The starting design was an antibody Fv directed at Darcynin 1 from Pseudomonadota, with its CDR-H3 loop lying across helix and strand residues of the target.

Target sequence: MITVFVLLKTTREWLRLERSERNRIADTVLSTVLPDNKVTLRMFDAEAFTTKCTDVAMFEAEDMESFYFAIERLRDSELITKPYFEMVDIIPSLENGYKAFEKAS

Starting design: VH: QVQLVQSGAEVKKPGSSVKVSCKASGGNVTSDEIHWVRQAPGQGLEWMGEIVLATGVTDYNQRFKGRVTITADESTSTAYMELSSLRSEDTAVYYCARERIMFTLLKIAIWGQGTLVTVSS VL: DIVMTQTPLSLSVTPGQPASISCRSSQSLVNILGITRLHWYLQKPGQSPQLLIYEGSNRYSGVPDRFSGSGSGTDFTLKISRVEAEDVGVYYCMQSFETPLTFGQGTKLEIK

The predicted pose of the binder on its target:
């Protein structure tokens, strides 16, 4: 199980959309990116804490391959290609990685 | 800290128009949406419409049948709501409220002080 | 349009006692990520509405922990574990699932 934080920032193209269209695009992209339960997603707002991004997408994936497939679907989606959001950074992480390292030692 | 400051109370005659302003200050508002909500005396809250400050994109409650026009001036961070063909039942306090545009989150936490519009003969 | 129905419309509570307000929507308010598009506001006498609970159960900044939200789908509840004098006002639920954004009728809370 790996955790990957993807930092996203709205573009002016996203701000040119009406609410109904923003909702439709988000739902379509999420269905495409997350077709099964091998990868799950939680969204966090970040705009109050940083100027670097507006949203943090926390992906939890069974393995790196499952995450890689999800991120490639995201990169190919309207969300990124129009672009509606800028992908600012991708930060792979292991929850309690040091604790697990100590147990294996 | 973002604040919303609205224009002052108005008294109008039936058939006229009113234009209420809402100025956002004290923060980055480039990704903000401004909502307009009204409340008749002793009544509940009624959503009128919204506008994206940066682009001027709007969405309206059809109950107003084209009588409401919402505009924005990005350079002054000000939204405006104009209600035309006023009737006595349009007497209400008109609020603006701020939403930040994000991927999926909606949270309307910051409200203006309200503007009383009285429509009477 | 999504219809929001609150019950009760009026509530009179002895200080220190619990209160419960129900909100029902005409359709599900849950999006594909499982996020509930239901929010609770309090309007104290003479004031603008203030956000209490967002996305079904999250307390907004500065809101006391005696306020809690629960429910999913179409049925939602705001609970106050111990009502205080400062809780007087009108409580509204609001949906943000689709435009037009719509509010419940309001629940007026009074102290006995």
């Amino acid at each position: 199980m790996i955790t990957v934080f993807v930092l996203l920032k709205t573009t002016r193209e996203w701000l040119r959309l009406e609410r109904s269209e923003r909702n439709r695009i988000a739902d379509t992209v999420l269905s495409t990116v997350l077709p099964d339960n091998k990868v799950t997603l939680r969204m966090f707002d970040a705009e109050a804490f940083t100027t670097k991004c507006t949203d943090v997408a926390m992906f939890e994936a069974e393995d790196m391959e499952s995450f890689y497939f999800a991120i490639e679907r995201l990169r190919d989606s309207e969300l990124i290609t129009k672009p509606y959001f800028e992908m600012v950074d991708i930060i792979p992480s292991l929850e309690n990685g040091y604790k697990a390292f100590e147990k294996a030692s | 800290q973002v604040q919303l400051v609205q224009s002052g109370a108005e008294v109008k005659k039936p058939g006229s128009s009113v234009k209420v302003s809402c100025k956002a200050s004290g923060g980055n508002v480039t990704s903000d949406e401004i909502h307009w909500v009204r409340q008749a005396p002793g009544q509940g809250l009624e959503w009128m419409g919204e506008i994206v400050l940066a682009t001027g994109v709007t969405d309206y409650n059809q109950r107003f049948k084209g009588r409401v026009t919402i505009t924005a001036d990005e350079s002054t961070s000000t939204a405006y709501m104009e209600l035309s063909s006023l009737r006595s039942e349009d007497t209400a306090v008109y609020y603006c409220a701020r939403e930040r545009i994000m991927f999926t989150l909606l949270k309307i936490a910051i409200w203006g002080q309200g503007t009383l519009v009285t429509v009477s003969s | 349009d999504i219809v929001m129905t609150q019950t009760p419309l009026s509530l009179s509570v002895t200080p220190g006692q619990p209160a419960s307000i129900s909100c029902r929507s005409s359709q599900s308010l849950v999006n594909i990520l499982g996020i509930t598009r239901l929010h609770w506001y309090l309007q104290k006498p003479g004031q603008s509405p203030q956000l209490l609970i967002y996305e079904g159960s999250n307390r907004y900044s500065g809101v006391p922990d005696r306020f809690s939200g629960s429910g999913s789908g179409t049925d939602f509840t705001l609970k106050i574990s111990r009502v205080e004098a400062e809780d007087v006002g009108v409580y509204y639920c609001m949906q943000s699932f689709e435009t037009p954004l719509t509010f419940g009728q309001g629940t007026k809370l009074e102290i006995k």

Heavy-chain Phe103 sat among hydrophobic target side chains, CDR-H2 covered target Leu15, and heavy-chain glutamates paired with target Arg12, Arg19 and Arg22. Numbering is sequential along each chain, and residues without a heavy-chain or light-chain label belong to the target.

All complexes were modeled, so both structures and binding outcomes are predictions rather than measurements. Each mutant was made from, and compared with, the best design so far, termed the incumbent.

## Heavy-chain F103L and L106S

Heavy-chain Phe103, which contacted Ala26, Leu30, Met43, Leu79 and Phe85, became leucine, and heavy-chain Leu106, which grazed Arg19, became serine. The pair was predicted to be helpful and was carried forward. The new leucine kept those partners and a backbone hydrogen bond to Asp55, and added Trp14. It may have fitted the pocket better than a ring, although neither edit was tested alone.

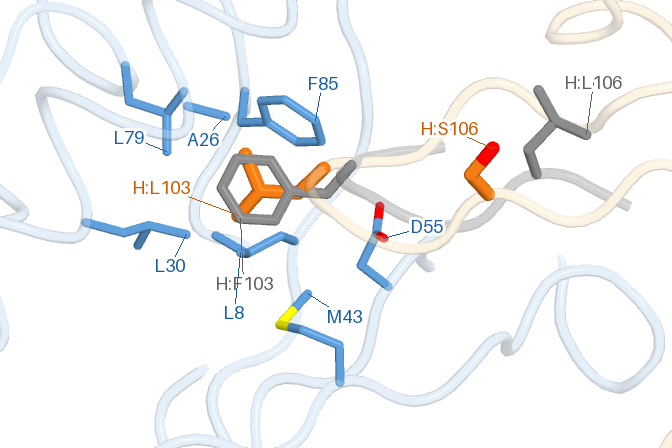
Heavy-chain F103L and L106S, old side chains gray and new ones orange, with target residues including Leu30, Met43 and Phe85 in blue. Each close-up shows one of several predicted models, with close polar atoms joined by dashes; the discussion ignores those that don't recur across predictions.

## Heavy-chain M102Y and K107G

Tyrosine replaced heavy-chain Met102, which lay against Asp45 and Asp55, and glycine replaced heavy-chain Lys107, which had no stable contact in the incumbent. This mutant was predicted to be harmful. The tyrosine additionally reached Glu47 and Thr54, but heavy-chain Leu103 lost Leu30. Either the ring's bulk or the glycine's flexibility could have unsettled the loop.

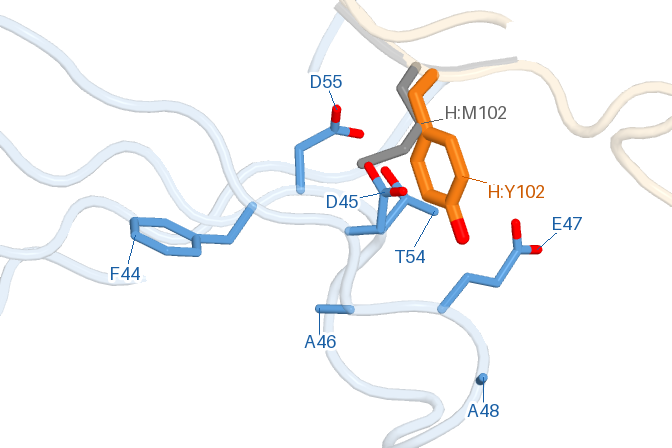
Heavy-chain M102Y beside target Asp45, Glu47, Thr54 and Asp55.

## Heavy-chain V52F and R100N

Heavy-chain Val52, resting on Leu15, became phenylalanine, while heavy-chain Arg100, salt-bridged to Glu47, became asparagine. Together they were predicted to be very harmful. The mutant could not be placed reliably on the target, so crowding at Leu15 and loss of the charge pair remained conjectures.

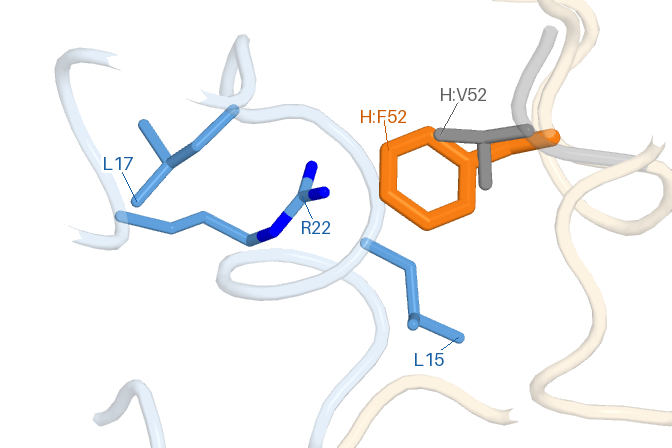
Heavy-chain V52F with target Leu15, Leu17 and Arg22.

## Heavy-chain T104L

Heavy-chain Thr104, which touched Met43, was changed to leucine. Predicted to be helpful, this edit joined F103L and L106S in the incumbent. The leucine retained Met43 and also reached Leu30, suggesting that a longer, wholly nonpolar side chain covered this hydrophobic patch more completely.

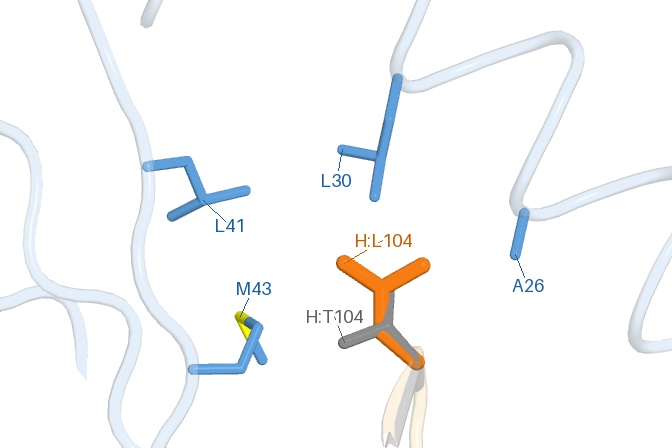
Heavy-chain T104L near target Ala26, Leu30, Leu41 and Met43.

## Heavy-chain I101Y

Tyrosine took the place of heavy-chain Ile101, which nestled against Leu15 and Arg22. The change was predicted to be strongly harmful. The tyrosine kept Arg22 and hydrogen-bonded to Asn23, but lost Leu15. The added polar bond probably could not repay the loss of compact hydrophobic packing.

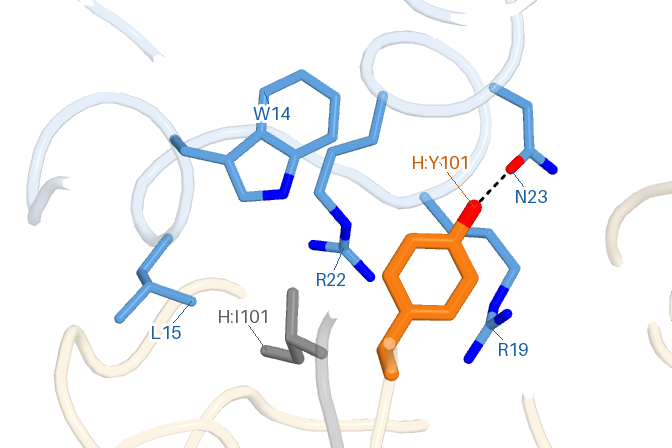
Heavy-chain I101Y among target Leu15, Arg19, Arg22 and Asn23.

## Heavy-chain S31G

Heavy-chain Ser31, hydrogen-bonded to Glu47, was reduced to glycine. This was predicted to be harmless but offered no gain, and the incumbent stood. The glycine only brushed Leu15 and Glu47, while heavy-chain Met102 gained a backbone hydrogen bond to Trp14. The serine's bond was perhaps worth little, or was offset by the new one.

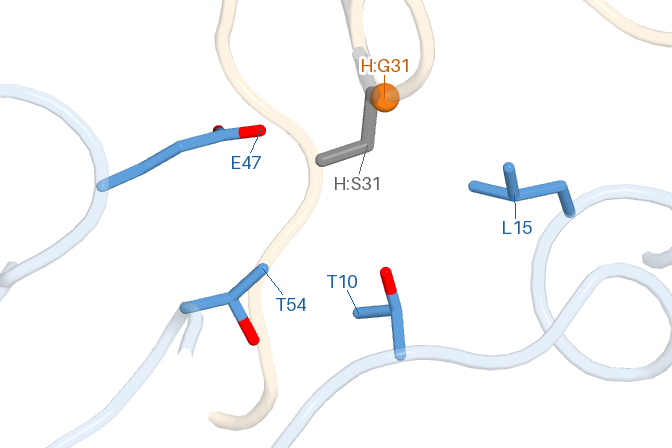
Heavy-chain S31G with target Thr10, Leu15 and Glu47.

## Heavy-chain V52D

Aspartate was substituted for heavy-chain Val52 at its contact with Leu15. The edit was predicted to be severely harmful. The aspartate scarcely met Leu15, heavy-chain Thr55 lost its hydrogen bond to that residue's backbone, and heavy-chain Val57 left Glu18. A carboxylate is costly to strip of water and likely suited this nonpolar spot poorly, despite the arginines nearby.

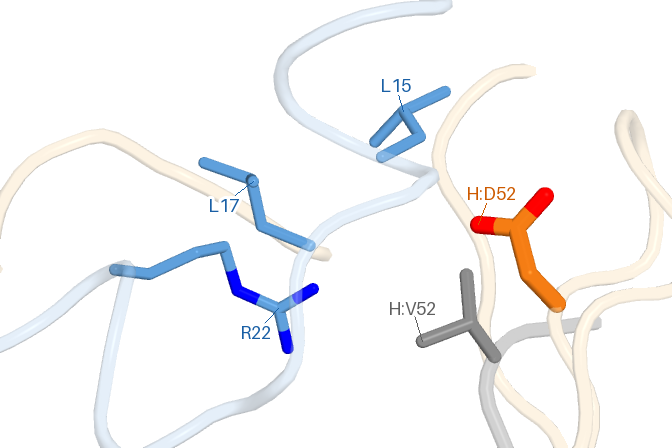
Heavy-chain V52D with target Leu15, Leu17 and Arg22.

## Heavy-chain V29K and V52F

Heavy-chain Val29, which had no lasting target contact, became lysine, and heavy-chain Val52, on Leu15, again became phenylalanine. The combination was predicted to be very harmful, and no dependable binding geometry emerged. Since both mutants carrying V52F behaved this way, an oversized ring was the likeliest cause, though that edit was never isolated.

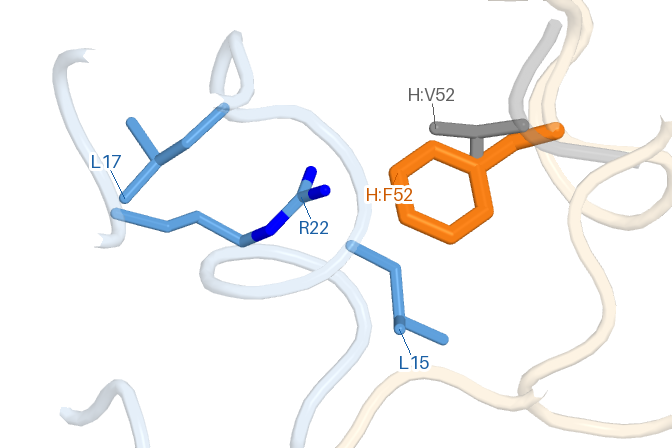
Heavy-chain V52F near target Leu15, Leu17 and Arg22.

## Heavy-chain V57G

Heavy-chain Val57 leaned on Arg16 and Glu18 before its replacement by glycine. Removing the side chain was predicted to be harmful. The glycine held no contact, and both heavy-chain Val52's packing and heavy-chain Thr55's hydrogen bond at Leu15 disappeared. The valine thus seemed to help seat its CDR-H2 neighbors.

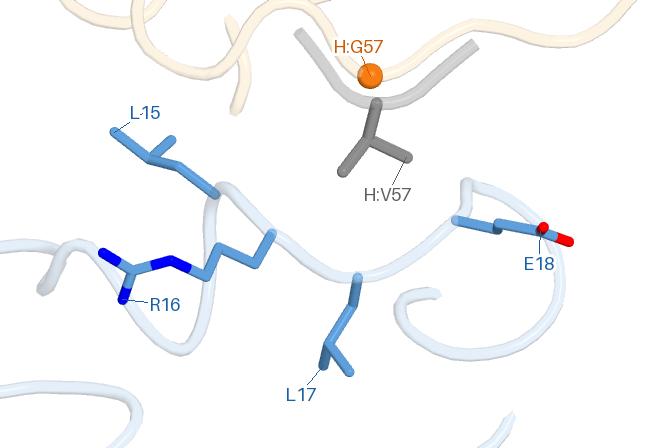
Heavy-chain V57G alongside target Leu15, Arg16 and Glu18.

## Heavy-chain S31K and H35W

Heavy-chain Ser31 and heavy-chain His35, hydrogen-bonded to Glu47 and Arg19 respectively, became lysine and tryptophan. The mutant was predicted to be harmless, roughly matching the incumbent, and was not retained. The lysine formed a salt bridge with Asp55 and lay along Thr10, Glu47 and Thr54. However, the tryptophan hardly reached Arg19 and CDR-H3 gave up contacts with Asp55, so gains and losses may have canceled.

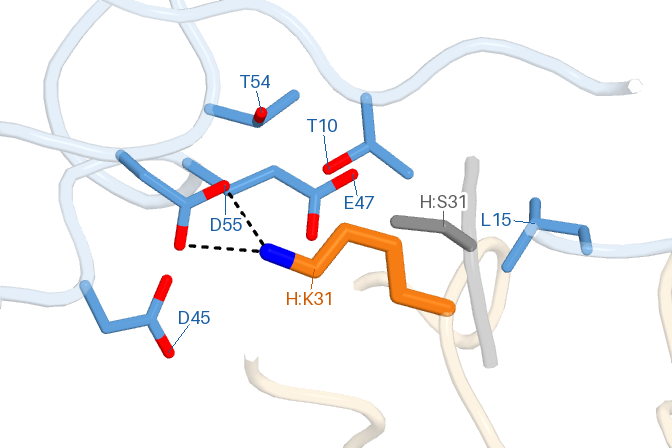
Heavy-chain S31K with target Thr10, Glu47, Thr54 and Asp55.

## Light-chain N31P

Proline replaced light-chain Asn31, which touched and hydrogen-bonded to Asp27. A harmful effect was predicted. Proline still met Asp27 but could not donate a hydrogen bond, and the distant salt bridge from heavy-chain Glu74 to Arg12 also lapsed. New light-chain bonds to Asp27 and Asn23 apparently did not compensate.

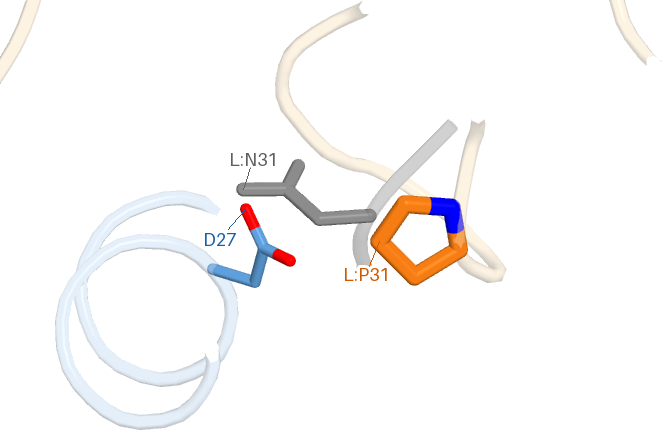
Light-chain N31P at target Asp27, with the old binder superimposed on the new pose.

## Heavy-chain L103Y and light-chain L33I

Heavy-chain Leu103, in the hydrophobic pocket, became tyrosine, and light-chain Leu33, against Asp27, Leu30 and Ser31, became isoleucine. These edits were predicted to be highly harmful. The tyrosine hydrogen-bonded to the Ala26 backbone but lost Trp14, and the isoleucine kept only Leu30. Burying a hydroxyl-bearing ring may have been costly, but its effect could not be separated from the reduced light-chain packing.

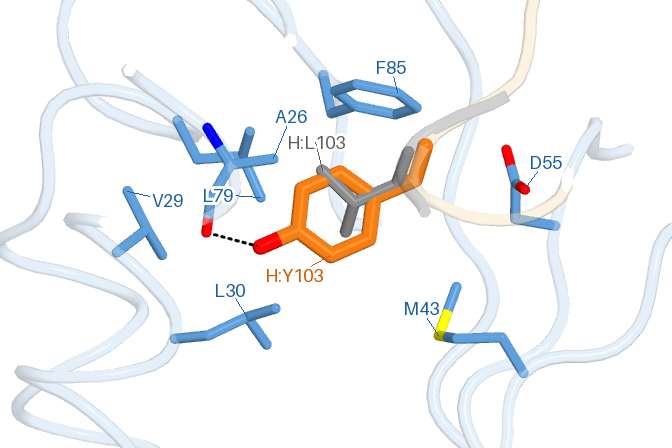
Heavy-chain L103Y among target Ala26, Leu30, Met43, Leu79 and Phe85.

## Heavy-chain A109N and light-chain L101F

Asparagine replaced heavy-chain Ala109, which lacked a regular target partner, and phenylalanine replaced light-chain Leu101, which just reached Arg19. This mutant was predicted to be helpful and became the incumbent. The ring settled against Arg19, although heavy-chain His35 lost its hydrogen bond there, and the asparagine made no persistent contact. A cation–π interaction was a plausible explanation, but an indirect contribution from the asparagine could not be excluded.

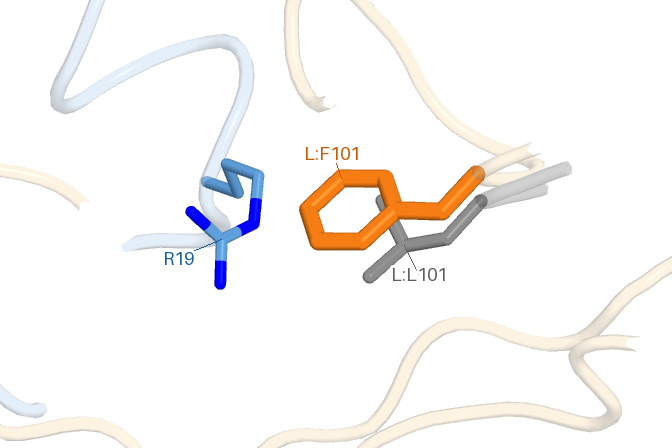
Light-chain L101F beside target Arg19.

## Heavy-chain M102F and light-chain N31S

Heavy-chain Met102, now touching Phe44, Asp45 and Asp55, became phenylalanine, and light-chain Asn31, bonded to Asp27, became serine. The pair was predicted to be harmful. The ring exchanged Phe44 for Thr54, and the shorter serine lost the hydrogen bond. Either could have mattered, as earlier mutants with a ring here or without that bond had also fallen behind.

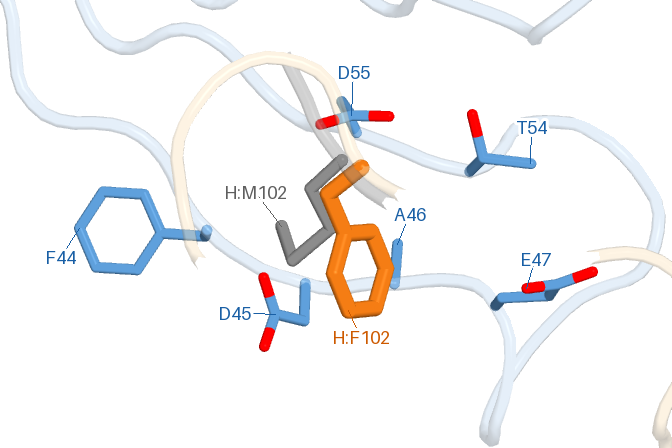
Heavy-chain M102F with target Phe44, Asp45, Thr54 and Asp55.

## Heavy-chain T58I and L104K

Heavy-chain Thr58, in marginal contact with Glu18, became isoleucine, and heavy-chain Leu104, on Leu30 and Met43, became lysine. In combination they were predicted to be harmful. The lysine kept both partners and bonded to the Leu41 backbone, while the isoleucine had no stable contact. Heavy-chain Leu103 lost Trp14 and heavy-chain Val52 lost Leu15, so a charge on the hydrophobic patch or a disturbed CDR-H2 could have been responsible.

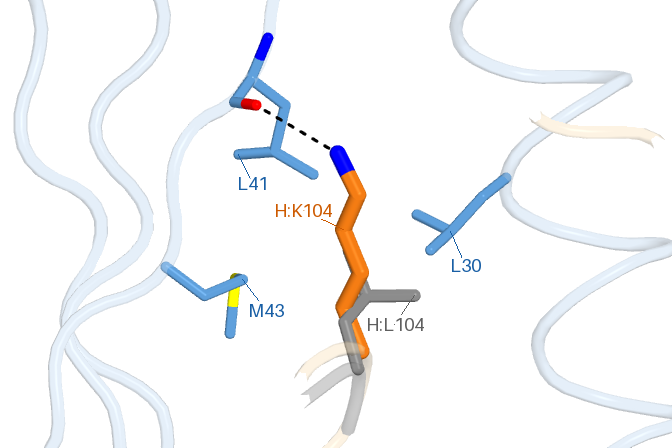
Heavy-chain L104K near target Leu30, Leu41 and Met43.

## Heavy-chain I101D

Heavy-chain Ile101, packed against Leu15 and Arg22, was changed to aspartate. This was predicted to be very harmful. A salt bridge formed with Arg22, but the Leu15 contact vanished, as it had with tyrosine. Both results suggested that nonpolar fit mattered more here than an added polar interaction.

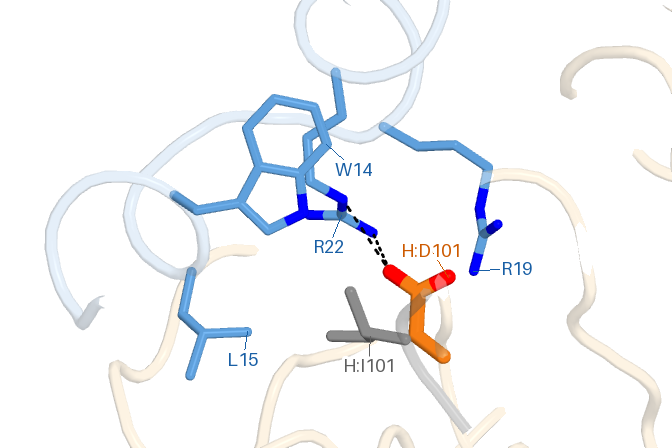
Heavy-chain I101D among target Trp14, Leu15, Arg19 and Arg22.

## The resulting design and the target's preferences

The best design overall carried heavy-chain F103L, T104L, L106S and A109N with light-chain L101F. It was predicted to bind far better than the start, and its interface was modeled with confidence.

Final design: VH: QVQLVQSGAEVKKPGSSVKVSCKASGGNVTSDEIHWVRQAPGQGLEWMGEIVLATGVTDYNQRFKGRVTITADESTSTAYMELSSLRSEDTAVYYCARERIMLLLSKINIWGQGTLVTVSS VL: DIVMTQTPLSLSVTPGQPASISCRSSQSLVNILGITRLHWYLQKPGQSPQLLIYEGSNRYSGVPDRFSGSGSGTDFTLKISRVEAEDVGVYYCMQSFETPFTFGQGTKLEIK

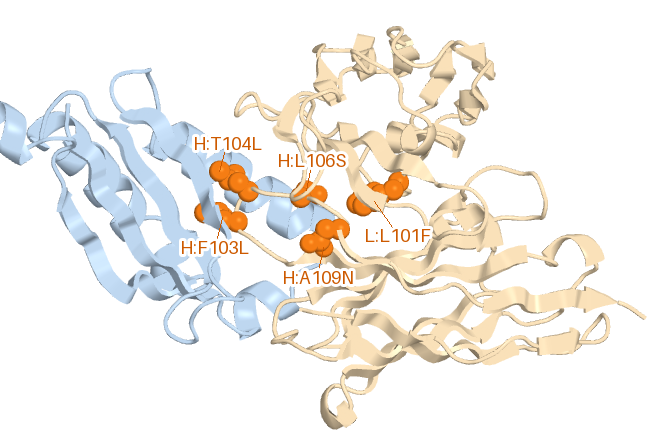
The whole final complex, with the target pale blue, the binder pale orange and side chains differing from the start as orange spheres.

The predictions favored aliphatic side chains at the center of the interface: leucines at heavy-chain 103 and 104 for the surface around Leu30 and Met43, heavy-chain Ile101 and heavy-chain Val52 against Leu15, and heavy-chain Val57 alongside. Around this core, the preferred design paired heavy-chain glutamates with Arg12, Arg19 and Arg22, and heavy-chain Arg100 with Asp45 and Glu47, although these charges were not tested individually. Light-chain Asn31 was favored as a hydrogen-bond donor to Asp27. On the weaker evidence of paired edits, so were a flexible methionine at heavy-chain 102 and an aromatic ring at light-chain 101 against Arg19.

Heavy-chain 31 tolerated variation. The predictions disfavored aspartate or aromatic rings at heavy-chain 52 and 101, glycine at heavy-chain 57 and, less certainly, rings at heavy-chain 102 and 103 or lysine at heavy-chain 104. Where a new hydrogen bond or salt bridge came at the expense of hydrophobic packing in the core, they favored keeping the packing.